The surface covered by the binder, an antibody Fv, was a patch of loops and strands on a eukaryotic deoxyuridine 5'-triphosphate nucleotidohydrolase, where small side chains and exposed backbone lay beside charged groups. Every structure and binding outcome described here came from computation, not experiment.

Target sequence: MSMLRGGGGEVDGNTDVRGPLRIMLVDKSAKAPCRATEGAVGYDVYSAAATVVKGRSSAVVGTGVAVAIPRGCYGRIAPRSGLAVKNSIDVGAGVIDPDYRGEVKVLLFNHGDEDFAIEPGMRIAQLILEVCATPPVAVVDNLDETDRGSMGFGSTGMR

Starting design: VH: EVKLDETGGGLVQPGRPMKLSCVASGFKKNIHFMNWVRQSPEKGLEWVAQIEMYDDPAETYYSDSVKGRFTISRDDSKSSVYLQMNNLRAEDMGIYYCTSRKLFSSYWGQGTLVTVSA VL: DVVMTQTPLSLPVSLGDQASISCRSSQSLVDSNGNTYLHWYLQKPGQSPKLLIYKVDERFSGVPDRFSGSGSGTDFTLKISRVEAEDLGVYFCSQNLGLPPTFGGGTKLEIK

A model of the two together, with the target as the first chain:
Amino acid sequence: MSMLRGGGGEVDGNTDVRGPLRIMLVDKSAKAPCRATEGAVGYDVYSAAATVVKGRSSAVVGTGVAVAIPRGCYGRIAPRSGLAVKNSIDVGAGVIDPDYRGEVKVLLFNHGDEDFAIEPGMRIAQLILEVCATPPVAVVDNLDETDRGSMGFGSTGMR
Amino acid sequence: EVKLDETGGGLVQPGRPMKLSCVASGFKKNIHFMNWVRQSPEKGLEWVAQIEMYDDPAETYYSDSVKGRFTISRDDSKSSVYLQMNNLRAEDMGIYYCTSRKLFSSYWGQGTLVTVSA
Amino acid sequence: DVVMTQTPLSLPVSLGDQASISCRSSQSLVDSNGNTYLHWYLQKPGQSPKLLIYKVDERFSGVPDRFSGSGSGTDFTLKISRVEAEDLGVYFCSQNLGLPPTFGGGTKLEIK
């Protein structure tokens, strides 16, 4: 951590050394993702097009936005709790790499029997920025033993 | 029968508040958005505000001309949408319509007249 | 904001004539799935606007087939094949792809 204070435990977006979250609107009907409250971890993601997710089926919904996920994070497209509870709407896939510059698209599954209609401006998912590590892969001959162990190495109880 | 009924219009002095109500009935499927649209001889039809109907908490949106002065809200138990208008100005006068939207379906109420006069 | 421009502002006709009303948008009204958000409304005297045509050319429920819409890109047309007395009033085009939705200035269809 350089002189910029990202390690203070504050979650105020104004002081986040990874930010701001850069968004490009690539469709006239697009709306920038936004957090509903200062305490929200997810940025609401809006549909840019009309479509129907038929009952027991899936659809890909365009958002009309492209995002630049900050280094050290990936973007996760997550379901909105209200749509999940009330309409049985779920999100598939949903990993956005920090170097992806295409339109963000949302894969929705409809686990209900009734069709779910979507139109531009509806909040259909949320984007969560999740810190992650991507170290180089090293293939080794052995792995370190741990207190958990494994059956292949013998077992030790913990605690 | 789909029906939208606006009430609450009338004569008001500049700078004073007014609250409009819209009762929705006859909708068999969930509405996506409810809107207020106003009409005046000078500006024609002009969108005022929108509220989400399909999820909670509802997002609200306002035209630049009314931001900070008007508040749209809803009460689902009464199938109603409201427009609280504060600090009314002469340019706010006109007929106010409550309108529904779901995809390409849109219904309009009869309108309620708002007159702003000293 | 998307500007919607209607012509003519006034259209005097005789009953039984064909009428044609033009609408132009300042930008495309098409979403990424190909839906076009151009709609037509009729407002009769003393009434609220009522949806007539949606998505360029789709008649709303109860609208007679003498009304037809056409167009693409930014240029759109409403036609009435045989004007009847009940067709008189002010016609508006409208777009609602995003916020704010916007309306044309209106075309008054009236008896010559």

Residues are numbered sequentially along each chain, not by an antibody convention. At the start, the heavy chain lay over target Ala117 to Arg123, and the light chain mainly over target Ala49 and Ala50. Each variant was compared with its parent, the best design up to that point.

## Heavy-chain leucine 103 to glycine

Leu103, in CDR-H3, packed against target Ala117 and Glu119, and its backbone hydrogen-bonded to Glu119. With glycine, the model predicted severely impaired binding. No reliable pose emerged. Glycine probably both removed the packing and loosened the loop. Leucine was kept.

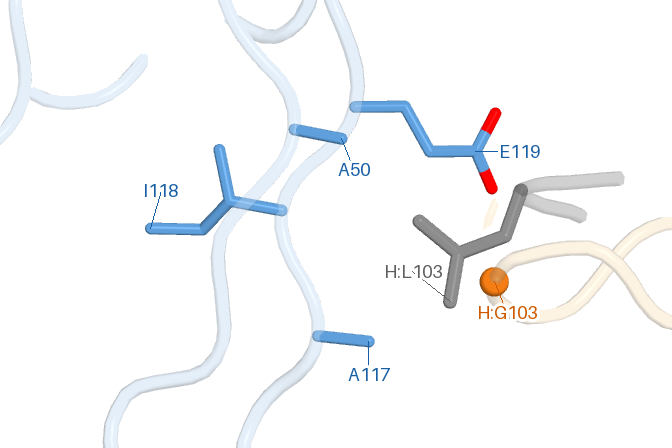
Heavy-chain leucine 103 to glycine near target Ala117 and Glu119, with the old side chain gray, the new one orange and target residues blue. The close-ups each come from a single predicted structure, whose polar contacts are dashed; the description keeps to bonds found in a majority of the models.

## Heavy-chain leucine 103 to phenylalanine

The same leucine, lying against target Ala117 and Glu119, was next replaced by an aromatic residue. Predicted binding went down. Phe103 kept those contacts and also reached target Ala50 and Ile118, so lost contacts did not explain the decline. The rigid ring may have fitted less comfortably than leucine.

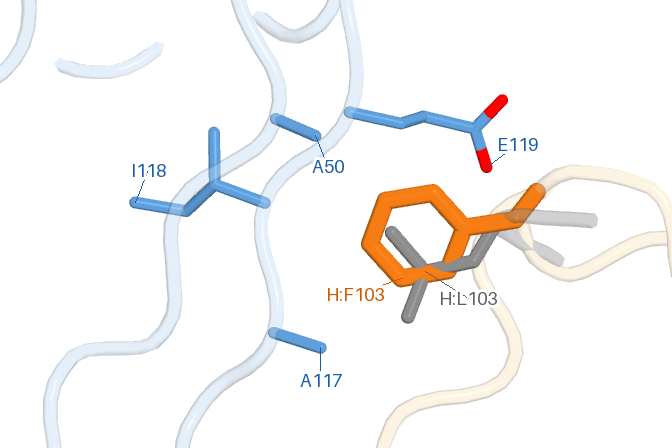
Heavy-chain leucine 103 to phenylalanine, with target Ala50, Ala117, Ile118 and Glu119.

## Light-chain aspartate 31 to glycine

Asp31, in CDR-L1, rested on target Ala49 and hydrogen-bonded to the backbone of Ala50. With glycine in place, the binder was predicted to fall far short of the parent. The model could not place it with confidence, suggesting that the aspartate helped anchor or shape this loop.

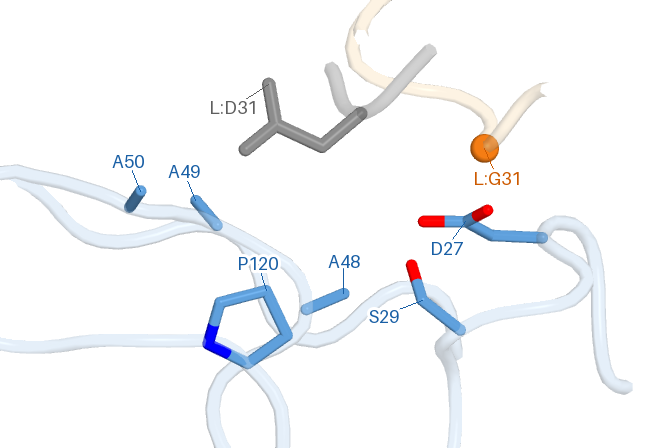
Light-chain aspartate 31 to glycine, with target residues including Ala49 and Ala50.

## Light-chain asparagine 35 to aspartate

Asn35, also in CDR-L1, hydrogen-bonded to the backbone of target Ala50. The model indicated impaired binding for this substitution. Asp35 only grazed Ala50. An amide can donate a hydrogen bond to a backbone carbonyl and a carboxylate cannot, which may explain the loss despite the similar shape.

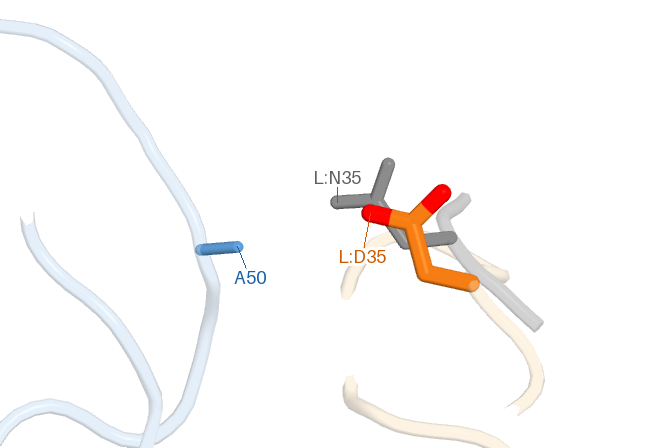
Light-chain asparagine 35 to aspartate, with target Ala50.

## Light-chain tyrosine 37 to isoleucine

Tyr37, in CDR-L1, hydrogen-bonded to the backbone of target Ala50 and packed against target Pro120. Computed binding dropped sharply with isoleucine. Ile37 made no lasting contact with the target, and light-chain Asn33 also lost its bond to Ala50. The branched side chain was probably too short to span the gap.

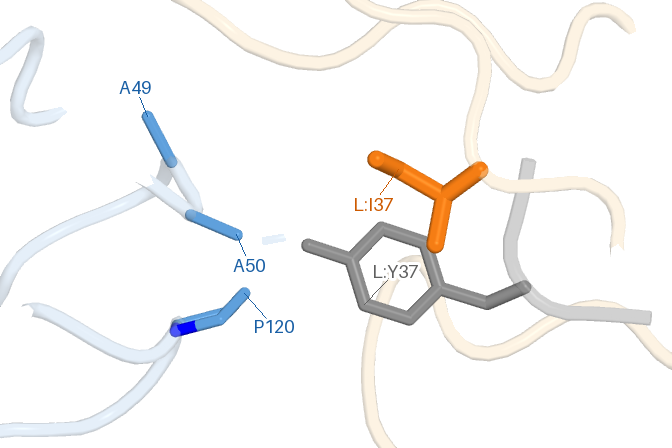
Light-chain tyrosine 37 to isoleucine, with target Ala49, Ala50 and Pro120.

## Light-chain tyrosine 37 to valine

Valine next replaced the tyrosine that bridged target Ala50 and Pro120. This variant was predicted to underperform the parent. Val37 also failed to stay in contact, again suggesting insufficient reach, and heavy-chain Tyr54 lost its hold on target Met122 and Arg123. The contacts did not explain why valine cost less than isoleucine.

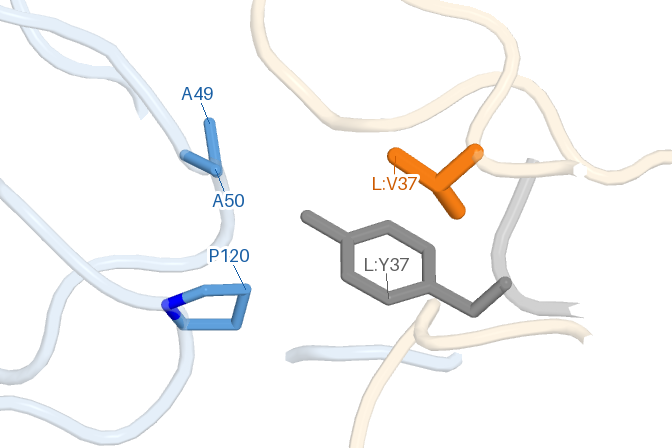
Light-chain tyrosine 37 to valine, with target Ala49, Ala50 and Pro120.

## Heavy-chain arginine 101 to asparagine

Arg101, in CDR-H3, lay against target Glu119 and formed a salt bridge with it. The model predicted greatly impaired binding for asparagine. Shorter and uncharged, Asn101 scarcely reached Glu119, so the ion pair appeared to matter in this pose. Arginine was kept.

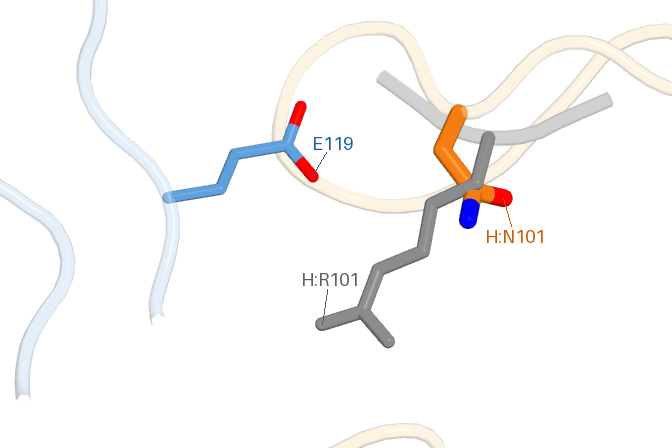
Heavy-chain arginine 101 to asparagine, with target Glu119.

## Light-chain aspartate 31 to valine

This substitution put a nonpolar side chain where Asp31 met target Ala49 and the Ala50 backbone. Predicted binding fell. Val31 lay against target Lys28 and Ser29 instead, and light-chain Asn33 lost its contacts with Ala49 and Ala50. The new packing apparently did not make up for the lost hydrogen bonds.

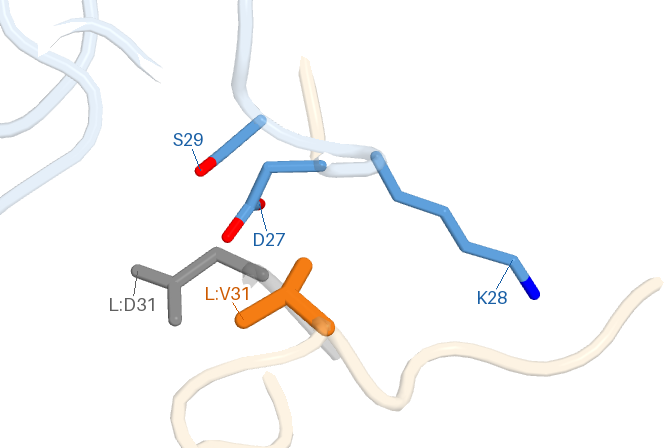
Light-chain aspartate 31 to valine near target Asp27, Lys28 and Ser29, with the old binder laid onto the new pose.

## Light-chain aspartate 31 to glutamate

Glutamate preserved the charge of Asp31 beside target Ala49 and Ala50 but added a methylene. The variant was expected to bind less well than the parent. Glu31 kept the bond to the Ala50 backbone, but neither it nor light-chain Asn33 packed against Ala49. Together, the substitutions here suggested that length mattered as well as polarity, and aspartate stayed.

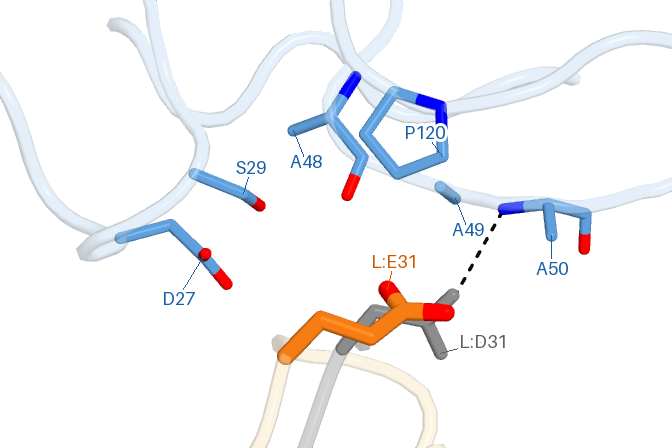
Light-chain aspartate 31 to glutamate, with target residues including Ala49 and Ala50.

## Light-chain serine 32 to tyrosine

Ser32, in CDR-L1, only brushed target Asp27, Ala48 and Ala49. The model predicted improved binding with tyrosine, and this variant became the parent. Tyr32 packed against target Val60, Gly62, Glu103 and Lys105 and hydrogen-bonded to Glu103. Its ring and hydroxyl probably suited this mixed nonpolar and charged surface, which serine had not reached.

The pose also shifted. Heavy-chain His32 gained target Phe116, heavy-chain Phe33 gained Gly121, and heavy-chain Gln50 bonded to the Pro120 backbone. In exchange, His32 lost its bond to target Glu119, and heavy-chain Tyr54 left Met122 and Arg123.

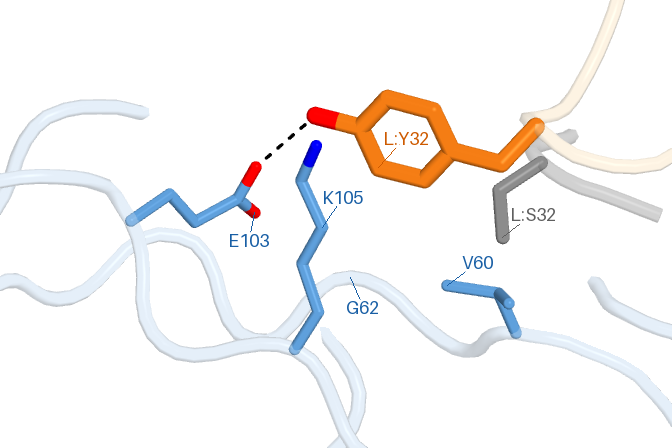
Light-chain serine 32 to tyrosine near target Val60, Gly62, Glu103 and Lys105, with the old binder laid onto the new pose.

## Light-chain leucine 99 to proline

In the new parent, Leu99 of CDR-L3 packed against target Pro120, and its backbone hydrogen-bonded to target Ser29. Computed binding declined with proline. Pro99 had no persistent target contact, and the pose moved, undoing the heavy-chain gains at target Phe116, Pro120 and Gly121. Proline lacks a backbone NH and restricts loop shape, either of which could have contributed.

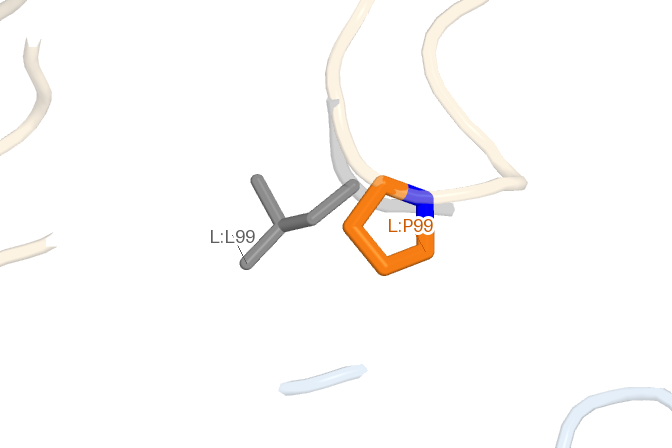
Light-chain leucine 99 to proline, with the old binder laid onto the new pose and no target residue close enough to draw.

## Light-chain glycine 98 to alanine

Gly98, in CDR-L3, lightly touched target Ser29, Ala48 and Pro120. With alanine in place, the binder roughly matched the parent in predicted binding. The contacts remained marginal, suggesting room for a methyl group but little benefit from it. Glycine was kept.

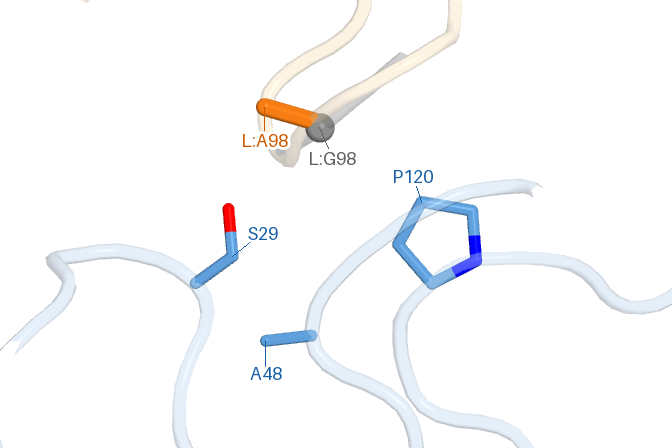
Light-chain glycine 98 to alanine, with target Ser29, Ala48 and Pro120.

## Heavy-chain glutamate 52 to lysine

Glu52, in CDR-H2, formed a salt bridge with target Arg123. The model predicted severely impaired binding for the charge reversal. Lys52 placed a positive charge beside Arg123, probably turning attraction into repulsion, and heavy-chain Glu59 lost its salt bridge to target Lys31. Glutamate stayed.

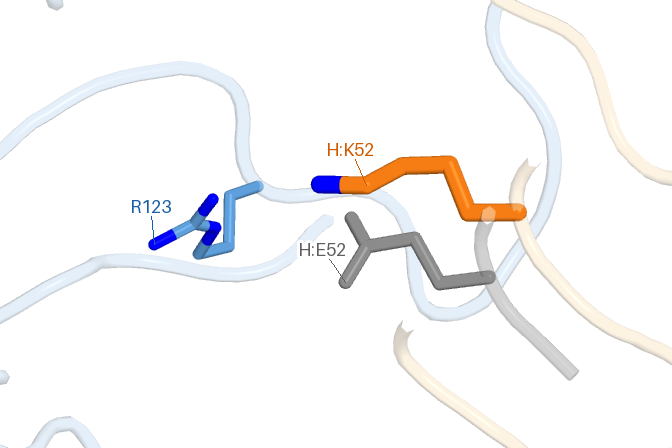
Heavy-chain glutamate 52 to lysine, with target Arg123.

## Heavy-chain arginine 101 to alanine

In this parent, Arg101 only skimmed target Glu119. Predicted binding was essentially flat with alanine, and the parent was retained. Ala101 likewise made little contact. The contrast with asparagine probably reflected the shifted pose, which left no salt bridge to lose, although the replacement residue also differed.

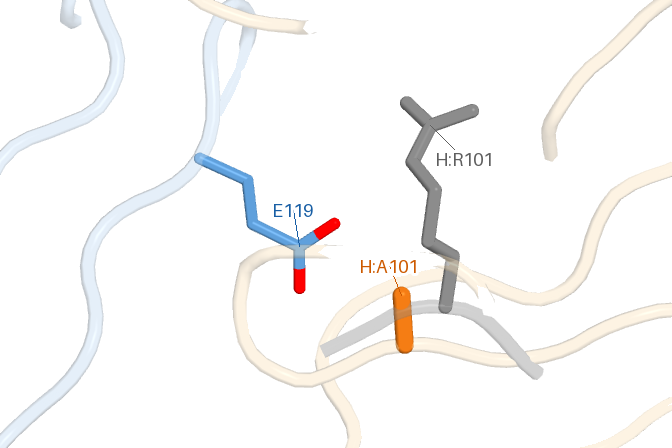
Heavy-chain arginine 101 to alanine, with target Glu119.

## Light-chain asparagine 33 to glycine

Asn33, in CDR-L1, now packed against target Ala59 and hydrogen-bonded to the backbone of Val60. With glycine, the binder was predicted to trail the parent. Gly33 only grazed target Ala49, the pose moved, and heavy-chain contacts with target Phe116, Pro120 and Gly121 were lost. The asparagine probably helped hold the loop against the Val60 strand.

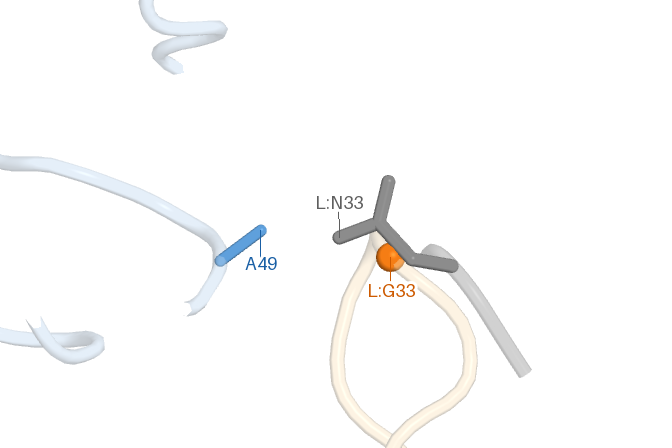
Light-chain asparagine 33 to glycine near target Ala49, with the old binder laid onto the new pose.

## Light-chain tyrosine 37 to phenylalanine

In the parent, Tyr37 packed against target Ala50 and hydrogen-bonded to the backbone of Val52. The model predicted improved binding with phenylalanine, and the substitution was carried forward. Phe37 packed against target Ala50 and Thr51, light-chain Asp31 gained packing and a hydrogen bond with Thr51, and heavy-chain Leu103 reached target Asp115. Removing the hydroxyl may have let the loop settle closer, while the ring preserved the reach that isoleucine and valine had lacked in the earlier pose.

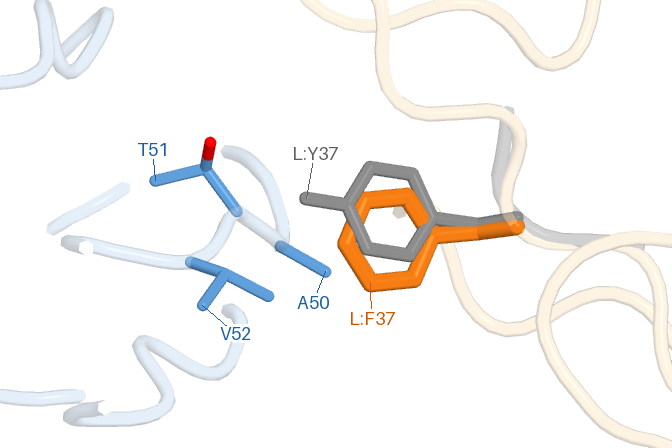
Light-chain tyrosine 37 to phenylalanine, with target Ala50, Thr51 and Val52.

## Final design and target preferences

The best design combined light-chain serine 32 to tyrosine with light-chain tyrosine 37 to phenylalanine. It was predicted to bind better than the starting design, with a confidently modelled interface.

Final design: VH: EVKLDETGGGLVQPGRPMKLSCVASGFKKNIHFMNWVRQSPEKGLEWVAQIEMYDDPAETYYSDSVKGRFTISRDDSKSSVYLQMNNLRAEDMGIYYCTSRKLFSSYWGQGTLVTVSA VL: DVVMTQTPLSLPVSLGDQASISCRSSQSLVDYNGNTFLHWYLQKPGQSPKLLIYKVDERFSGVPDRFSGSGSGTDFTLKISRVEAEDLGVYFCSQNLGLPPTFGGGTKLEIK

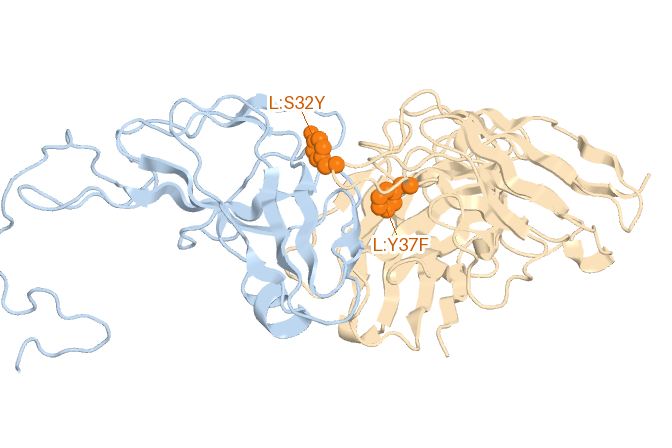
The final complex, with the target pale blue, the binder pale orange and side chains that differ from the start as orange spheres.

On the light chain, the predictions favored tyrosine at position 32, against target Val60, Gly62, Glu103 and Lys105, and phenylalanine at 37, against target Ala50 and Thr51. They also favored short polar side chains at 31, 33 and 35, where aspartate and two asparagines all hydrogen-bonded to target Thr51 in the final model. Leucine at 99 supplied packing against target Pro120 and a backbone bond to Ser29.

On the heavy chain, they favored an acid at position 52 facing target Arg123, and leucine at 103 against target Ala117. Heavy-chain His32 and Phe33 covered target Glu119 and Met122, and heavy-chain Asp55 and Glu59 paired with basic target residues, but none of these was varied. Heavy-chain position 101 appeared to need arginine only while it paired with target Glu119.

The predictions disfavored a positive charge beside target Arg123, and glycine or phenylalanine at heavy-chain 103. On the light chain, they disfavored glycine at 31 or 33, valine or glutamate at 31, aspartate at 35, short branched side chains at 37, and proline at 99.